The binder covers a face of the target made of strands R99–N103, F106–E110, T151–E155 and T162–Q168, with loop residues K57, K104 and S105 alongside. The target is a Clostridium protein containing a sensor histidine kinase NatK-like C-terminal domain, and the binder is a nanobody. All structures and binding outcomes here are computed predictions, not experimental findings.

Target sequence: MDNNDIESAEKYLKKITKSVESLNLKVNTGNPFADAVISEKYNICINKNIEFKCNVKIPPNFKIDPFDLCILLANALDNAIEASDKIAQKNMLKFIHIRTILNKSFIIFEIKNSILGYLSENNLTTSKDDASNHGLGLLIIKNTANKYLGTTYIETSENLFTLNIMLQT

Starting nanobody: QVQLQESGGGLVQPGGSLRLSCAASGSISSLILVGWYRQVPGKERELVATIFRGGNTFFADSARGRFTISRGNAKNTVYLQMNNLKPEDTAVYYCWSQSGYEPSDQTWGQGTQVTVSS

Structure prediction before any mutation:
């Protein structure tokens, strides 16, 4: 079972090579842990025909535990991918755009994604499928942000969902 | 380009309260963040409180539990209510906003002096 994976190793190597090429061309945040997570999620977006844009810059002196950073970004991008992937209509653009807002006091990660229709307050709070990662992922993000004296903020409009994760530096 | 004007500073005794106001020349609803920084002479400006466009608030540790931030519905105004003031709160308080994603999208007010002394 562990030794019959030569084909799996070759596929894994191809994934790594493709991720490195994406990192060199599209994802260069200044933080290697963020680069790795974002590249992985970018590859998933390609496979799901989701347009992905990244304008993330992380200052080299930003003090965040690499595990916490990975948890924040992975959960945020997974939620965005799940929501965008639910769009069945061929005429609707599926997209995710992650970017940062920086100053000396804080960093904000802003993750925008397409959604099917609009989320009302009731849909945001009651239509959450508790069996899915979506609700748990947002709780994990909020708890991790609080660890850095931060907060989260959600905006919705027509076909757009925006998650802001604010951390103190 | 939104312009910000602070008011409400002054001299107050320890344990007292002040309410700072920040008037914006345009709609606050177009700004991602609006809030307050303060600066003690010889030190860098530090964040005190901010409010997101949707109403969520964020406070520095030094302000939690003593300060609140709010905005007027029909006004272009943001308020900082400061209670149980301490001498350490003595500073120039600046209204500040972030309208976009770049450092150049920040706007600062001229500042208002808050002095807490017995």

Numbering runs sequentially along each chain, and residues belong to the binder unless assigned to the target. Each round is compared with the reference, the best design so far. The first reference is the starting nanobody, which has no reliably predicted placement on the target.

## Round 1: G54Q

Problem: What follows from G54Q, which gives a CDR2 glycine a polar side chain?

Solution: The design ranks lower, and the reference stays. Neither version docks convincingly, so contacts cannot explain the difference.

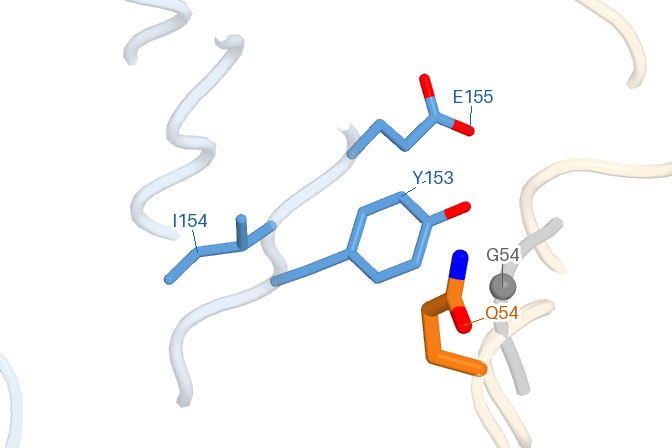
G54Q near target Y153, I154 and E155, with the old side chain gray, the new one orange and target residues blue. Only one of the repeated predictions is pictured each time, with dashes for its possible hydrogen bonds; the description keeps to bonds found in a majority of the models.

## Round 2: Q106E

Problem: Q106E turns a CDR3 amide into an acid. How does it rank?

Solution: Far higher, making it the new reference. The binder now has a credible pose, with E106 hydrogen-bonded to target N103. A carboxylate is a good acceptor for an asparagine amide, which may help fix the loop in place.

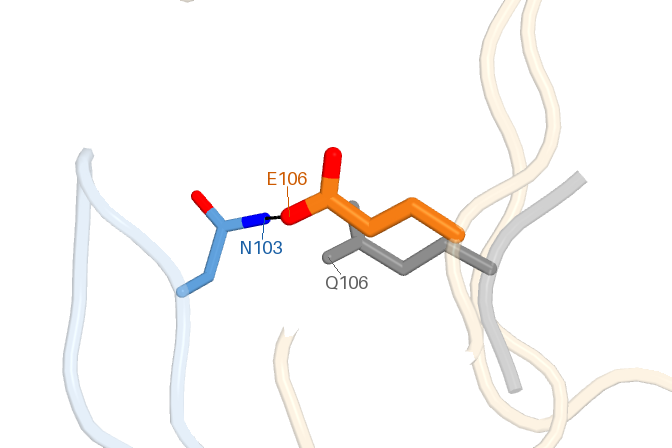
Q106E with target N103.

## Round 3: E106Y

Problem: How does an aromatic ring fare at the same position, in E106Y?

Solution: It ranks far lower, so E106 stays. The pose that included the bond to target N103 becomes uncertain. Since glutamine also gives no clear pose, negative charge may matter more here than polarity alone.

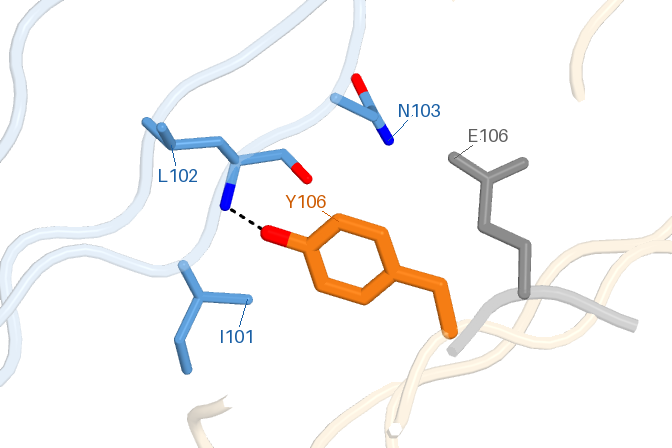
E106Y beside target I101, L102 and N103.

## Round 4: Y101T

Problem: Y101T shrinks a CDR3 side chain. What is the result?

Solution: The variant ranks far lower and is dropped. Y101 lies against target R99, I101 and E110, hydrogen-bonds to target E110, and pairs backbones with target L102. Threonine probably lacks the reach to cover this patch, and no dependable pose remains.

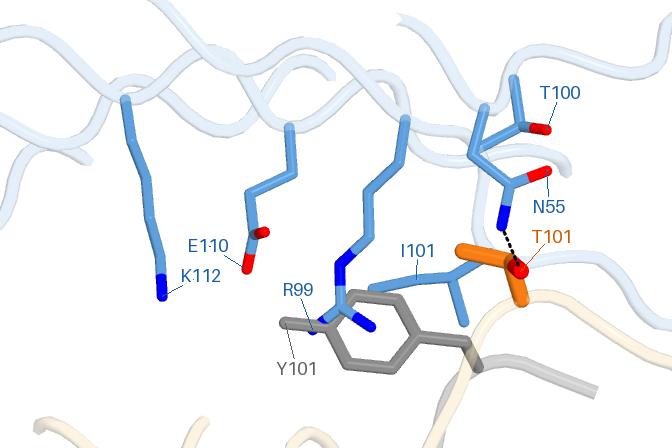
Y101T with target R99, I101, E110 and K112.

## Round 5: F58K/Y101W

Problem: F58K/Y101W puts lysine in CDR2 and a larger ring in CDR3. Where does the pair rank?

Solution: Far lower, leaving the reference unchanged. In the reference, F58 rests on target L149, G150, T151, M166 and Q168, a patch that may suit a ring better than a charge. Tryptophan also lacks the hydroxyl that Y101 offers target E110. The variant has no clear pose, and either substitution could be responsible.

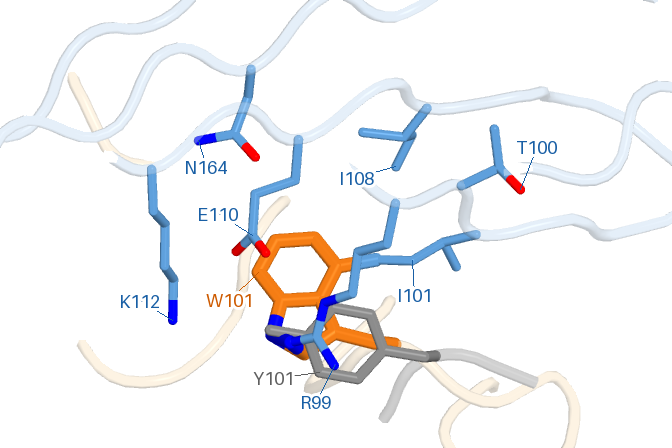
Y101W with target R99, I101, I108 and E110.

## Round 6: T57Q

Problem: What does the longer side chain of T57Q do in CDR2?

Solution: The design ranks lower, and T57 is kept. Threonine only grazes target T151, and glutamine finds no lasting partner. In CDR3, Q98 loses its hydrogen bonds to target L102 and N103, and Y101 loses its backbone pairing, suggesting an indirect effect on the pose.

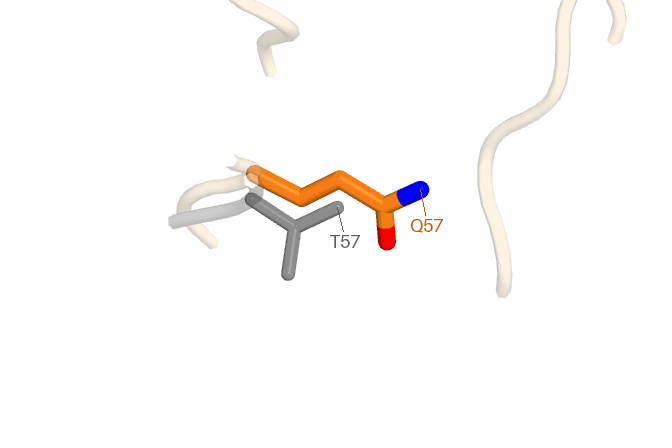
T57Q, with no target residue close enough to draw.

## Round 7: F52Y/N56W

Problem: F52Y/N56W adds a hydroxyl and an indole to CDR2. How does it compare?

Solution: It ranks far higher, and both substitutions carry forward. F52 contacts target I108, T151, Y153 and M166, whereas Y52 lies on target I101 and N164 and hydrogen-bonds to target E110 and N164. N56 meets only target Y153, while W56 spreads over target I108, T151, T152, Y153, N164 and M166.

Broader coverage and new polar bonds plausibly outweigh the loss of Y101's bond to target E110 and the approach of R53 to the like-charged target K112. Neither substitution can be credited alone.

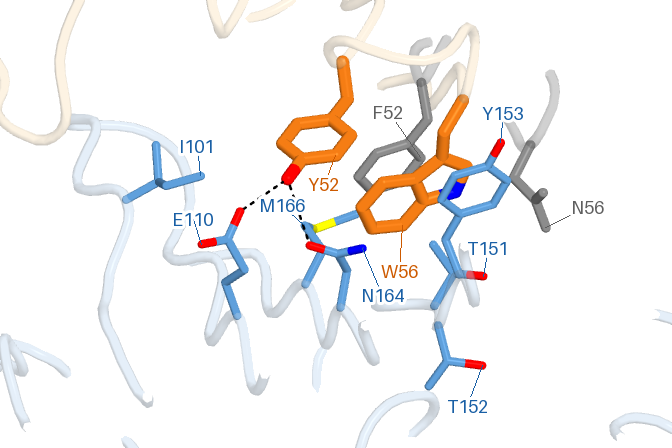
F52Y/N56W with target I101, E110, T151, Y153, N164 and M166.

## Round 8: F59Y

Problem: What comes of adding another CDR2 hydroxyl with F59Y?

Solution: This design ranks far lower and is set aside. The backbone of F59 hydrogen-bonds to target Q168, which Y59 merely brushes. Y37 also leaves target S105, and W96 leaves target F106. The binder seems to shift, though the contacts do not show why a hydroxyl would cause this.

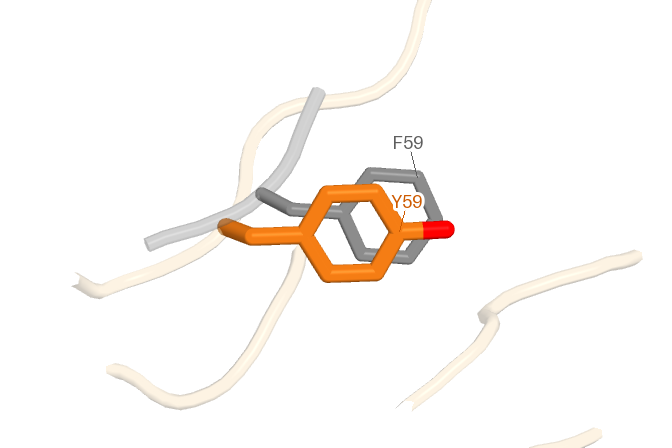
F59Y, with no target residue near enough to be shown.

## Round 9: L33F

Problem: L33F makes a CDR1 side chain aromatic. Which way does the ranking go?

Solution: Higher, and it becomes the reference. L33 touches target I101 and F106, while F33 sits on target F106 and I108, where a broad nonpolar ring probably fits better. Y52 gains contact with target Y153 and M166, and R53 forms a salt bridge with target E155. Hydrogen bonds from Y37 to target N103 and from Y52 to target E110 disappear.

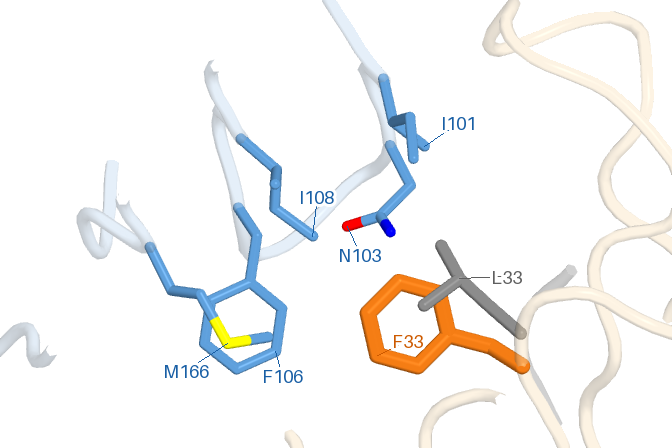
L33F with target I101, F106, I108 and M166.

## Round 10: F33G

Problem: What happens when F33G removes that side chain?

Solution: The result ranks far lower, so F33 remains. Glycine makes no steady contact where the ring covers target F106 and I108. Y52 also loses target I101, Y153 and its bond to target N164, suggesting that F33 helps position its neighbour.

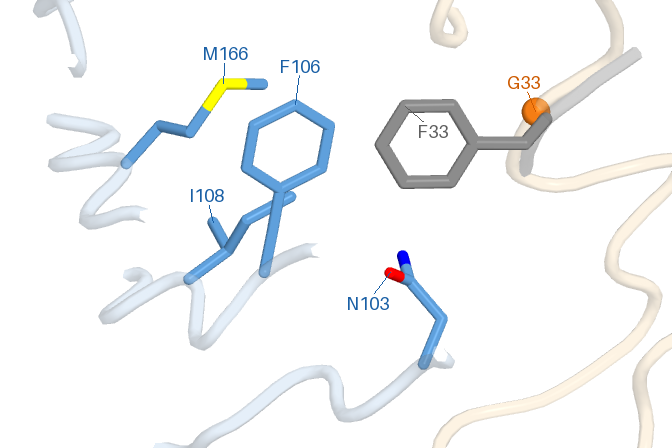
F33G with target F106, I108 and M166.

## Round 11: Y52I

Problem: How does a branched aliphatic side chain, Y52I, perform in CDR2?

Solution: It ranks far lower and is not kept. Y52 spans target I101, I108, Y153, N164 and M166 and hydrogen-bonds to target N164. Isoleucine reaches only target Y153 and M166, and has no hydroxyl. R53 and G54 lose hydrogen bonds too, and new contacts between W56 and target I154 apparently do not compensate.

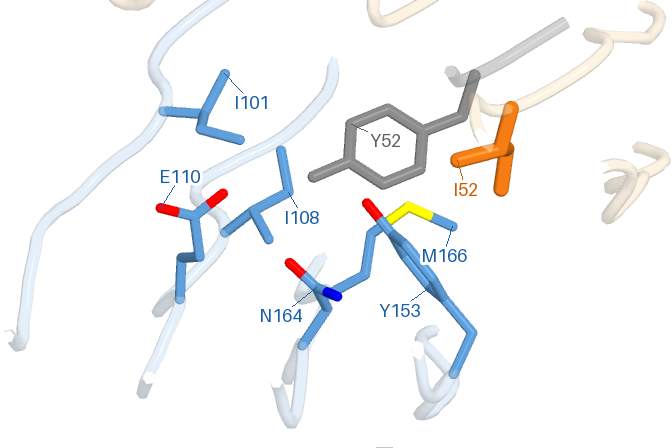
Y52I with target I101, I108, Y153, N164 and M166.

## Round 12: G100Y/Y101V

Problem: G100Y/Y101V moves the CDR3 tyrosine back one place and leaves valine behind. What is the effect?

Solution: The pair ranks far lower, and the reference holds. G100 only skims target I101, whereas Y100 hydrogen-bonds to target R99 and E110. However, V101 keeps none of Y101's contacts with target R99, I101 and L102, and R53 loses its bond to target N164. Losing Y101 is a plausible cause, as in round 4, though it is not isolated here.

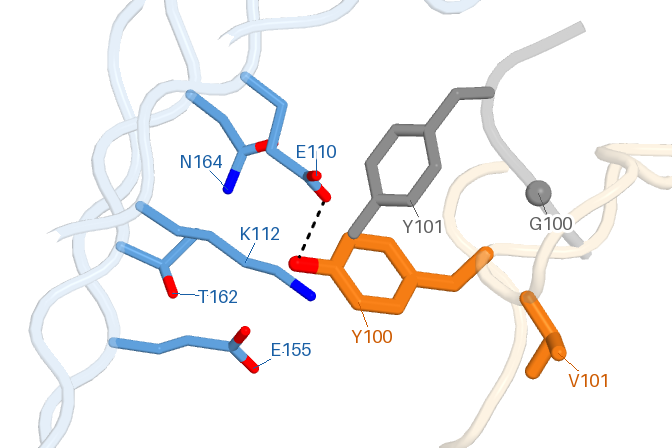
G100Y/Y101V with target E110, K112, E155 and N164, the old binder laid onto the new pose.

## Round 13: Y52R/Y101F

Problem: Y52R/Y101F replaces tyrosines in CDR2 and CDR3. How does it fare?

Solution: It ranks far lower, so both tyrosines stay. R52 forms a salt bridge with target E110 and still bonds to target N164, but gives up the ring's packing. R53 loses its salt bridges to target E110 and E155, perhaps through competition between adjacent arginines. F101 retains its packing and backbone pairing but not the hydrogen bond to target R99. The two effects cannot be separated.

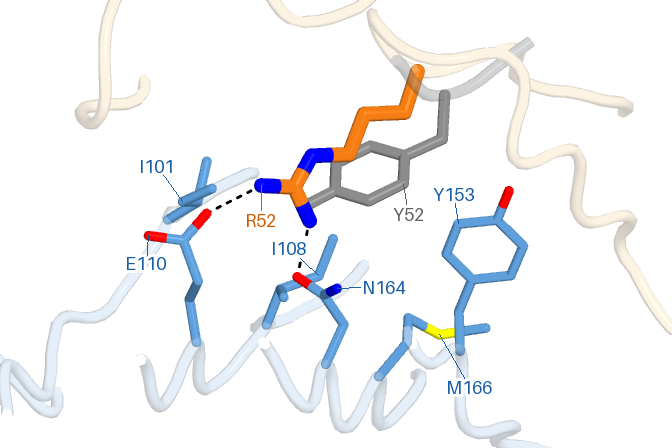
Y52R with target I108, E110, Y153, N164 and M166.

## Round 14: F33Q

Problem: Where does F33Q, a polar substitution in CDR1, place the design?

Solution: It ranks far lower and is discarded, with no trustworthy pose. An amide is probably a poor replacement for a ring against the nonpolar target F106 and I108.

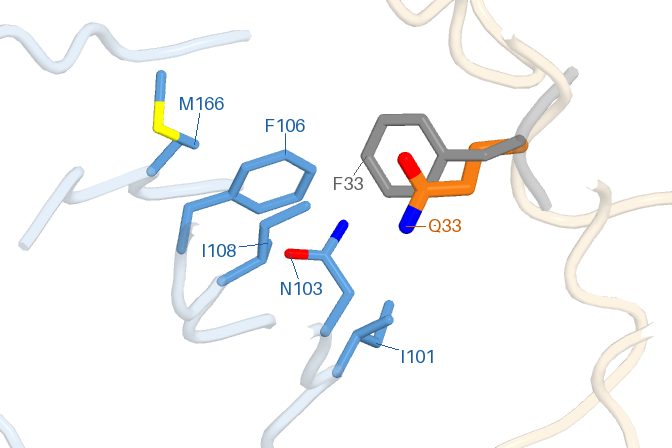
F33Q with target I101, F106, I108 and M166.

## Round 15: E102D

Problem: E102D shortens a CDR3 acid by one carbon. What results?

Solution: The design ranks about level, and the reference is retained. E102 forms a salt bridge with target K57, while D102 only brushes target L102. That bridge apparently contributes little.

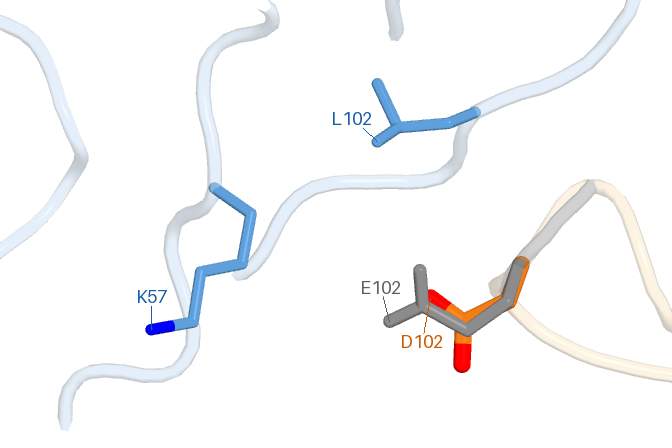
E102D with target K57 and L102.

## What the target favors

The best design, from round 9, carries L33F/F52Y/N56W/Q106E. It ranks far higher than the start and has a confidently predicted interface.

Final nanobody: QVQLQESGGGLVQPGGSLRLSCAASGSISSLIFVGWYRQVPGKERELVATIYRGGWTFFADSARGRFTISRGNAKNTVYLQMNNLKPEDTAVYYCWSQSGYEPSDETWGQGTQVTVSS

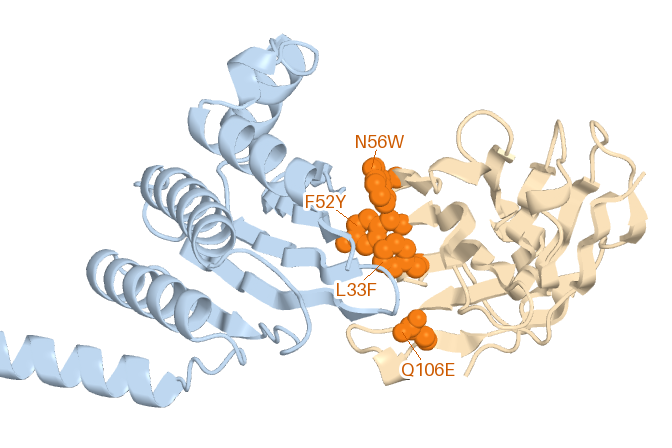
The final complex, target pale blue and binder pale orange, with side chains that differ from the start as orange spheres.

The predictions favor aromatic coverage of the target's strands. F33 suits target F106 and I108, and Y52 combines packing on target I101, I108, Y153 and M166 with a hydrogen bond to target N164. W56, tested only together with Y52, covers target T151, Y153 and M166. Y101 lies on target R99 and I101 and pairs backbones with target L102.

Around these rings, the models favor an acid at 106, next to target N103 and the backbone of target K104. They also place R53 against target E110 and E155, though that position is never varied. Position 102 accepts either acid.

The predictions argue against glycine or glutamine at 33, isoleucine at 52, tyrosine at 59 or 106, and glutamine at 57 or, in the starting design, at 54. Every design that replaces Y101 ranks far lower, although only threonine is tested alone. New salt bridges or hydrogen bonds do not rescue the designs that give up Y52 or Y101.